# An antibody Fv against N6-L-threonylcarbamoyladenine synthase

Target, the enzyme from Rhodobacterales: MSDRPAATRPLILAFDTSAAHCAAAVVSGGRILGQRDEAMARGQAERLIPLLEELLAETGHAWGDLDGLAVVTGPGNFTGLRLAVAAARGLSLGLGVPAVGVTVFEALADGSDGDLTVTLHDKRGTLRQRFRDGAPVAEPEAGPAEDAPASGERADLAVVARIALRRLDAAQPPSPLYLRPADATPSSETVPLLDEA

Starting heavy and light variable domains: VH: QVQLVQSGAEVKKPGASVKVSCKASGYTFTGYFIHWVRQAPGQGLEWMGYINPKRDETNYHQNFKDRVTMTRDTSISTAYMELSRLRSDDTAVYYCARSDPLPPSLSAMDPWGQGTTVTVSS VL: DIVMSQSPSSLSASVGDRVTITCKSSQSLFFEAFYQNFLAWYQQKPGKSPKLLIYWASYRASGVPDRFSGSGSGTDFTLTISSLQPEDFATYYCQQYLSGATFGQGTKLEIK

A model of the two together, with the target as the first chain:
């Protein structure tokens, strides 16, 4: 039986540094209570936790009110992904609440009916994942650049929080989505795996 | 306004117990930790532990874990610290203080209660 | 326990002076996941409870005047009061909160 009163909705803090921004939302039972999206090329590491603190205060909530965390796990900027995932794991451990990783693919596919290929582009080509009725039916793939239109650019944090809410009870620690794993031979261009803390 | 108000001064004999209360107002009591910190005369600050009022979970410093009990009553927004088997070197001012439950396990303490003087003498 | 060492133990100064107090920890207070140092500074006047001045090594708590500033990272931290006022004569404590809580032994700032 949940410890929450019947009238209290689960409170989720969602955040994303996978692109050139620092974004967050406080979401209660699917409703946005507050949100931020601050464009920045640098300084995400220093800005993320203070931004989350400000947003919680603005919505009238404390860290201890949270029932879960939601973090965008990619695809996206490698340094930004590491920052967000590390913060999500650290917050989860300290607050004693689950953290749920949600990919940009999952956020863009959520609520769709029928077959859908979510298409994204990065500097090295096209990324895609196939879905049916909002559920993945294949692993994400990376390939050469294609002319297909992108399905979107960024995850909507309200959607990210909604997905996280459904997964809270079965959550595993979030991990970055790496679509082009490092070649195990040369070390100079190896993309590090983000291990569990 | 956020405030912690502690119970009054106590005089105890060695071997006795003391229970100090800390009543919170102006904020959601269960959303924050309550710490207990003591200060012997002329000495610095010594952390004793904390309670998470939401989960009724405690974390005691090793020096006190055999003698301290931290409790709370969420219906009246009050935390308690009980120290047993008192010795003369337990003479101190005992403070409660609030922190966010921000990881890794603590945040800075703000505000502090006014302090409760406990004197242990034979 | 993480040991905190303050220096100096006491210090005399005049109104208007700039003073610095240092604090060293026995291990790094930098928490990489939050990209913050878990170090606070408190002011305590005789007969009063401590008052938070600085958290995360350099962030002023609400209502704390600009003349108070914190700096440093890792194991070495400094509290600076840029122009002393009569109400600043007090004892100052640093505190780590990365693992439990440990306070420095205090620095007593007295009027000259």
């Amino acid at each position: 039986m949940s410890d929450r009163p019947a009238a209290t909705r689960p409170l989720i803090l969602a955040f994303d540094t996978s692109a050139a921004h620092c974004a967050a939302a406080v979401v209660s039972g699917g409703r946005i209570l507050g949100q931020r999206d601050e464009a920045m090329a640098r300084g995400q590491a220093e800005r993320l936790i203070p931004l989350l603190e400000e947003l919680l205060a603005e919505t009238g909530h404390a860290w201890g009110d949270l029932d879960g965390l939601a973090v965008v796990t990619g695809p996206g900027n490698f340094t930004g992904l590491r920052l967000a995932v590390a913060a999500a794991r650290g917050l989860s451990l300290g607050l004693g609440v689950p953290a749920v990783g949600v990919t940009v693919f999952e956020a863009l596919a959520d609520g769709s009916d029928g077959d859908l290929t979510v298409t994204l582009h990065d500097k090295r080509g096209t990324l895609r994942q196939r879905f049916r009725d909002g559920a993945p039916v294949a692993e994400p793939e990376a390939g050469p650049a294609e002319d297909a239109p992108a399905s979107g650019e960024r995850a909507d944090l309200a959607v990210v929080a909604r997905i996280a809410l459904r997964r809270l009870d079965a959550a595993q620690p979030p991990s970055p989505l790496y679509l082009r794993p490092a070649d195990a031979t040369p070390s100079s261009e190896t993309v590090p795996l983000l291990d569990e803390a | 306004q956020v405030q912690l108000v502690q119970s009054g001064a106590e005089v105890k004999k060695p071997g006795a117990s003391v229970k100090v209360s800390c009543k919170a107002s102006g904020y959601t009591f269960t959303g924050y930790f309550i710490h207990w910190v003591r200060q012997a005369p002329g000495q610095g600050l010594e952390w004793m532990g904390y309670i998470n009022p939401k989960r009724d979970e405690t974390n005691y410093h090793q020096n006190f874990k055999d003698r301290v009990t931290m409790t709370r009553d969420t219906s009246i927004s009050t935390a308690y610290m009980e120290l047993s088997r008192l010795r003369s070197d337990d003479t101190a001012v005992y403070y409660c203080a609030r922190s966010d439950p921000l990881p890794p396990s603590l945040s800075a303490m703000d505000p502090w209660g006014q302090g409760t003087t406990v004197t242990v003498s034979s | 326990d993480i040991v905190m060492s303050q220096s100096p133990s006491s210090l005399s100064a005049s109104v208007g002076d700039r003073v610095t107090i240092t604090c060293k920890s026995s291990q790094s207070l930098f928490f990489e996941a939050f990209y913050q140092n878990f170090l606070a500074w408190y002011q305590q006047k005789p007969g009063k409870s401590p008052k938070l001045l600085i958290y995360w090594a350099s962030y002023r708590a609400s209502g704390v005047p600009d003349r108070f500033s914190g700096s440093g990272s890792g194991t070495d931290f400094t509290l600076t009061i840029s122009s002393l006022q009569p109400e600043d004569f007090a004892t100052y404590y640093c505190q780590q909160y990365l693992s439990g809580a440990t306070f420095g032994q205090g620095t007593k700032l007295e009027i000259k």

The site is mostly helical and largely nonpolar. At the start, CDR-H3 covers target W63, G90, L91, G94 and L95, while light-chain aromatics gather around target A45, E46, I49 and P50.

Binder residues are labelled heavy or light, and numbering is sequential along each chain. Every structure and binding verdict here comes from computation, not experiment.

## CDR-H3 and the light-chain aromatics

Q: What is the verdict on light F31Y with light Y35F?

A: Beneficial, by prediction. Light 35 lies against target A45 and E46 with either ring, so its hydroxyl appears dispensable. Light 31 has no stable contact before or after. The contacts do not explain the gain, but both changes enter the running best.

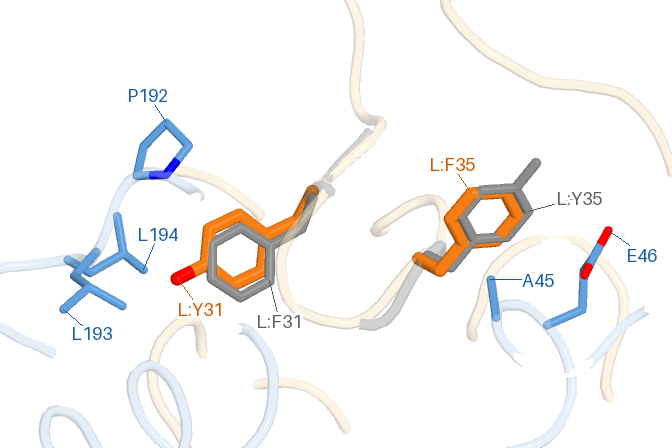
Light Y35F and F31Y near target A45, E46 and P192 to L194, with old side chains gray, new ones orange and target residues blue. Dashes in these pictures mark polar contacts in a single prediction; the text counts only contacts that most of the models share.

Q: Hypothetically, would heavy P103V with heavy P104M make binding worse or better?

A: Worse, as modelled. Valine keeps proline's contact with target G94, and heavy 104 stays unengaged. Replacing both prolines may loosen the loop. Neither change is kept.

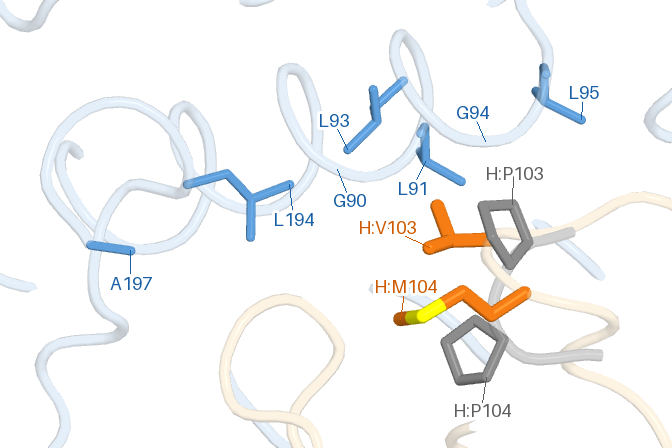
Heavy P103V and P104M near target G90, L91, G94 and L95.

Q: Is heavy P104E with light Y31N a gain or a loss for binding?

A: A large predicted loss. Neither original residue has a steady target partner, and the variant cannot be placed reliably, leaving the cause unclear. The running best stands.

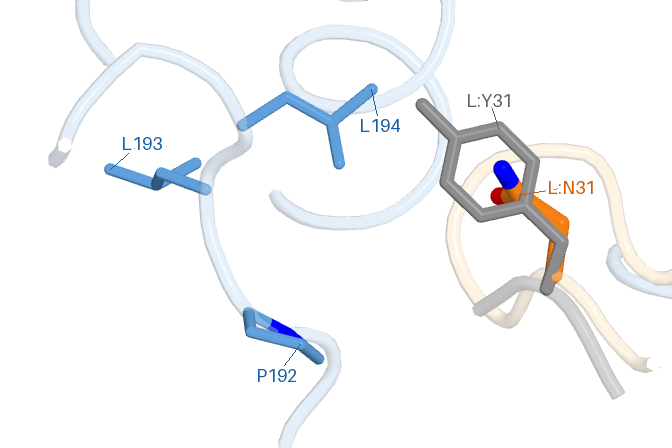
Light Y31N near target P192, L193 and L194.

Q: Does light F34W with light Y59V undermine what the running best does well?

A: Yes, severely in the prediction, and both are dropped. Beforehand, light F34 nestles among target I49, G90 and L91, and light Y59 meets target P50. Afterwards, no dependable arrangement emerges. Tryptophan may be too bulky, or valine too short.

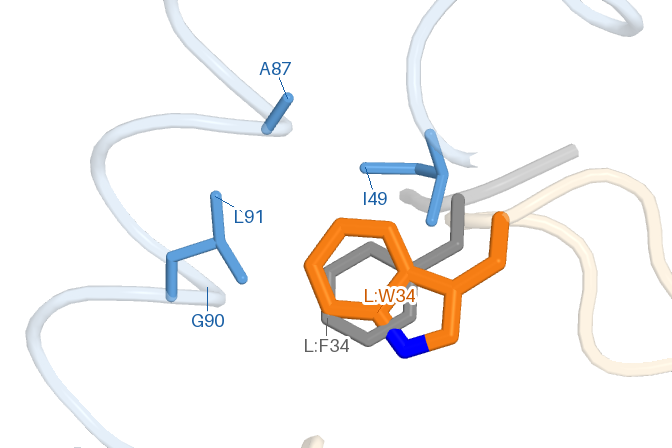
Light F34W among target I49, A87, G90 and L91.

Q: What is the binding consequence of heavy L102F?

A: Essentially unaltered predicted binding. Leucine touches target W63, L91 and L95; phenylalanine gives up W63 and adds G90 and G94. This looks like an even trade of nonpolar surface, and leucine stays.

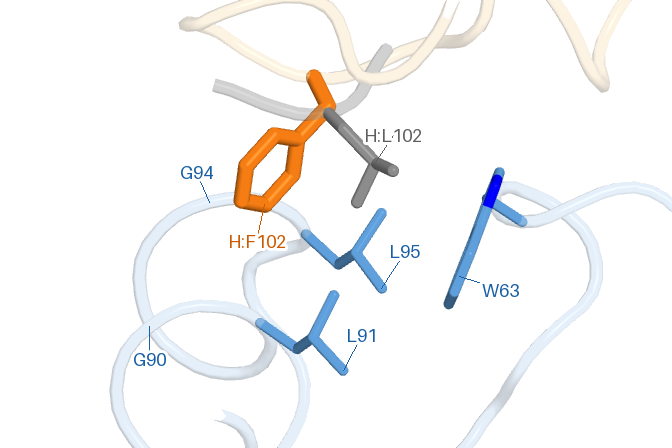
Heavy L102F beside target W63, G90, L91, G94 and L95.

## Around target P50, E53, A62 and G96

Q: Can heavy P103S with light Y55N be regarded as beneficial?

A: No, the pair is computed to be detrimental and is discarded. Serine remains against target G94 and adds a backbone-to-backbone hydrogen bond there. Light Y55, a framework residue, rests against target E53 and hydrogen-bonds to it, whereas the shorter asparagine loses touch. That loss may outweigh the new bond, though removing proline could also cost.

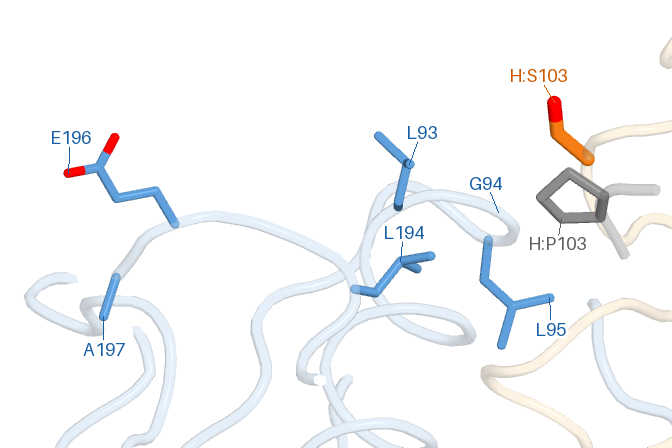
Heavy P103S near target L93, G94 and L95.

Q: Verdict on heavy Y32P?

A: Strongly detrimental, as predicted. Tyrosine leans on target A62, while the proline variant has no trustworthy placement. Proline removes the aromatic ring and restricts the backbone, and either could disrupt CDR-H1. Tyrosine stays.

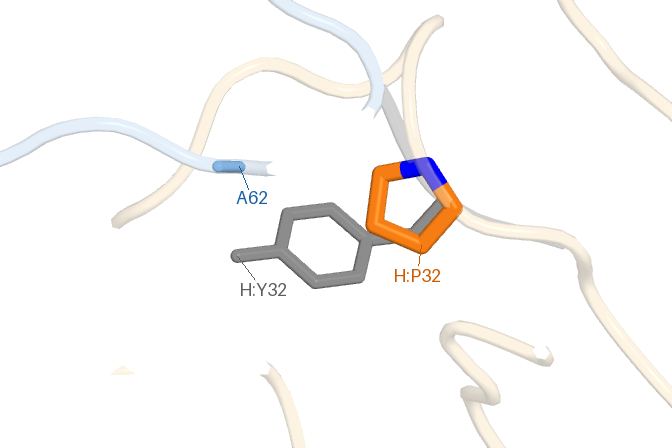
Heavy Y32P, overlaid on the earlier design's pose, beside target A62.

Q: Would heavy Y50G with heavy R55K make binding worse or better?

A: Neither, in the model. Heavy 50 has no lasting target contact in either form. At heavy 55, arginine grazes target G96, and lysine, also positive, grazes L95 and G96. So little changes at the interface that a tie is plausible. Neither change is adopted.

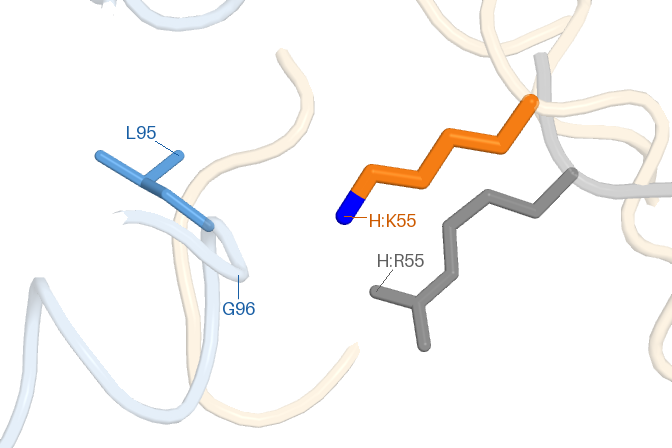
Heavy R55K beside target L95 and G96.

Q: Would you call light Y31F with light Y59L a gain or a loss?

A: A predicted loss, so both tyrosines stay. Light 31 still lacks a steady partner, and light 59 still meets target P50. However, the binder shifts, and heavy P103 takes over contact with target L95 from heavy L102. Either change could be responsible.

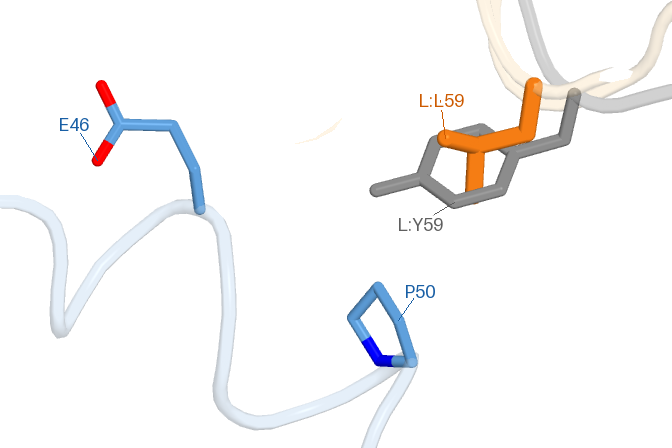
Light Y59L near target E46 and P50.

## Around target I49, G64 and A86

Q: Does heavy G31S undermine the running best?

A: No, it is predicted to build on it and is carried forward. Glycine only brushes target G64; serine sits against it and hydrogen-bonds to target D65. A small hydroxyl suits that carboxylate and probably explains the gain. Elsewhere, heavy P103 picks up target G90 and L91, while heavy L102 loses target L95.

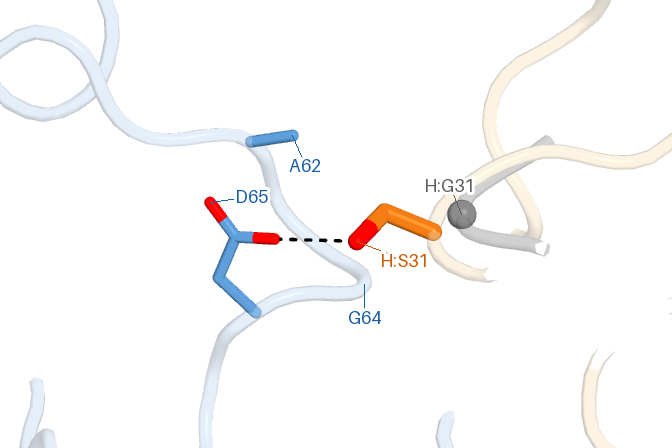
Heavy G31S beside target A62, G64 and D65.

Q: How would you summarise heavy P104M with light Q36L?

A: Enhanced predicted binding, and both join the running best. Light 36 trades a hydrogen bond to the backbone of target E46 for nonpolar contact with target I49. The binder shifts, bringing light A33 onto target A86 and light F34 onto target A87. Heavy 104 remains without a steady partner. Leucine against isoleucine is an appealing explanation, but no variant isolates it.

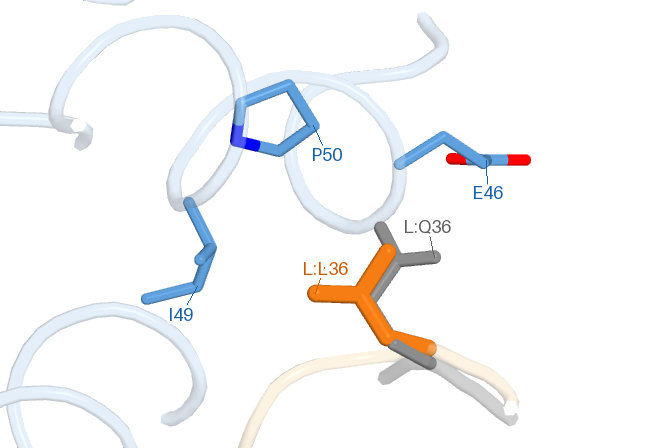
Light Q36L near target E46, I49 and P50.

Q: Can light A33D with light Y59L be considered beneficial for engagement?

A: No, it is modelled as detrimental, and neither is kept. Alanine fits against target A86, whereas aspartate merely skims A86, A87 and G90, a patch offering its charge little. Light 59 keeps target P50. Light W56 leaves target I49 and P50 and replaces light Y55 as hydrogen-bond partner of target E53. Light Y59L has now featured in two losses, though never alone.

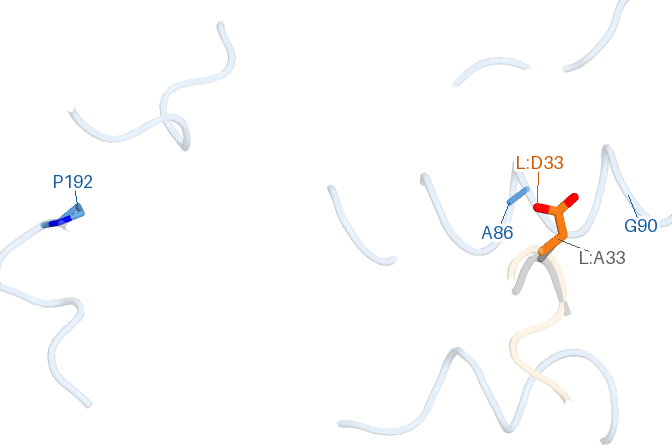
Light A33D near target A86, G90 and P192.

Q: Verdict on heavy K54S with heavy L106W?

A: Detrimental, by computation. Serine loses lysine's hydrogen bond to the backbone of target G64. Tryptophan reaches target I49 and W63, where leucine had no steady contact, and the binder shifts. The lost bond or the added bulk may outweigh that new packing. The running best holds.

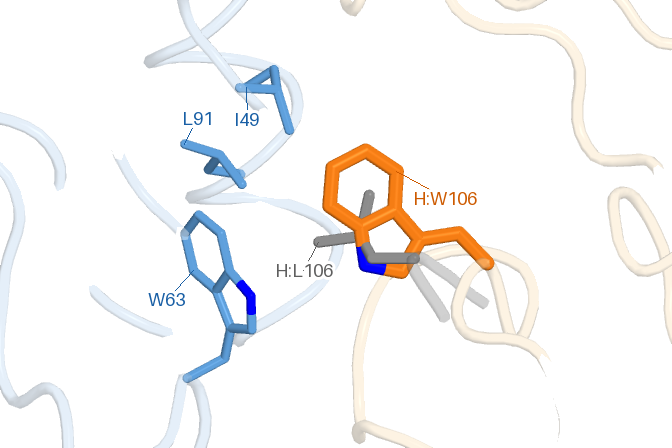
Heavy L106W among target I49, W63 and L91.

Q: Hypothetically, would heavy S31D with light F35P make binding worse or better?

A: Far worse, as predicted, and both are rejected. Heavy S31 engages target G64 and D65, and light F35 covers target A45 and E46, but the variant yields no credible complex. Aspartate may repel target D65, while proline removes an aromatic ring and may distort CDR-L1.

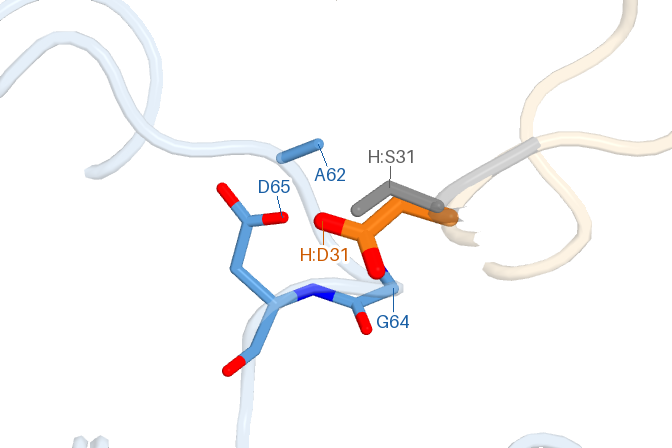
Heavy S31D, overlaid on the earlier design's pose, near target A62, G64 and D65.

## The whole interface

The overall best carries heavy G31S and P104M with light F31Y, Y35F and Q36L, and is predicted to be far better than the start.

Its sequence: VH: QVQLVQSGAEVKKPGASVKVSCKASGYTFTSYFIHWVRQAPGQGLEWMGYINPKRDETNYHQNFKDRVTMTRDTSISTAYMELSRLRSDDTAVYYCARSDPLPMSLSAMDPWGQGTTVTVSS VL: DIVMSQSPSSLSASVGDRVTITCKSSQSLFYEAFFLNFLAWYQQKPGKSPKLLIYWASYRASGVPDRFSGSGSGTDFTLTISSLQPEDFATYYCQQYLSGATFGQGTKLEIK

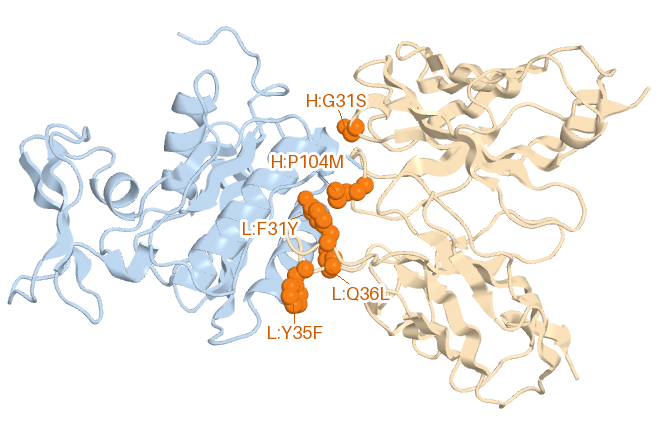
The final complex, with the target pale blue, the binder pale orange and side chains that differ from the start as orange spheres.

The predictions favor nonpolar cover for the target's helices: light F34 and L36 at target I49, light F35 at A45 and E46, light W56 and Y59 at P50, and small light A33 at A86. Heavy Y32 supplies a ring at target A62, while heavy P101 and P103 meet target L95 and G94. In the final model, light Y31 also reaches target L194.

Around that patch, they favor hydrogen-bond donors of suitable length: short heavy S31 for target D65, long heavy K54 for the backbone of target G64, and light Y55 for target E53. Heavy 102 accepts leucine or phenylalanine.

They disfavor proline at heavy 32. Less certainly, since these changes come in pairs, they disfavor aspartate at heavy 31 or light 33, proline at light 35, tryptophan at light 34 or heavy 106, replacing heavy P103, and shortening heavy K54, light Y55 or light Y59.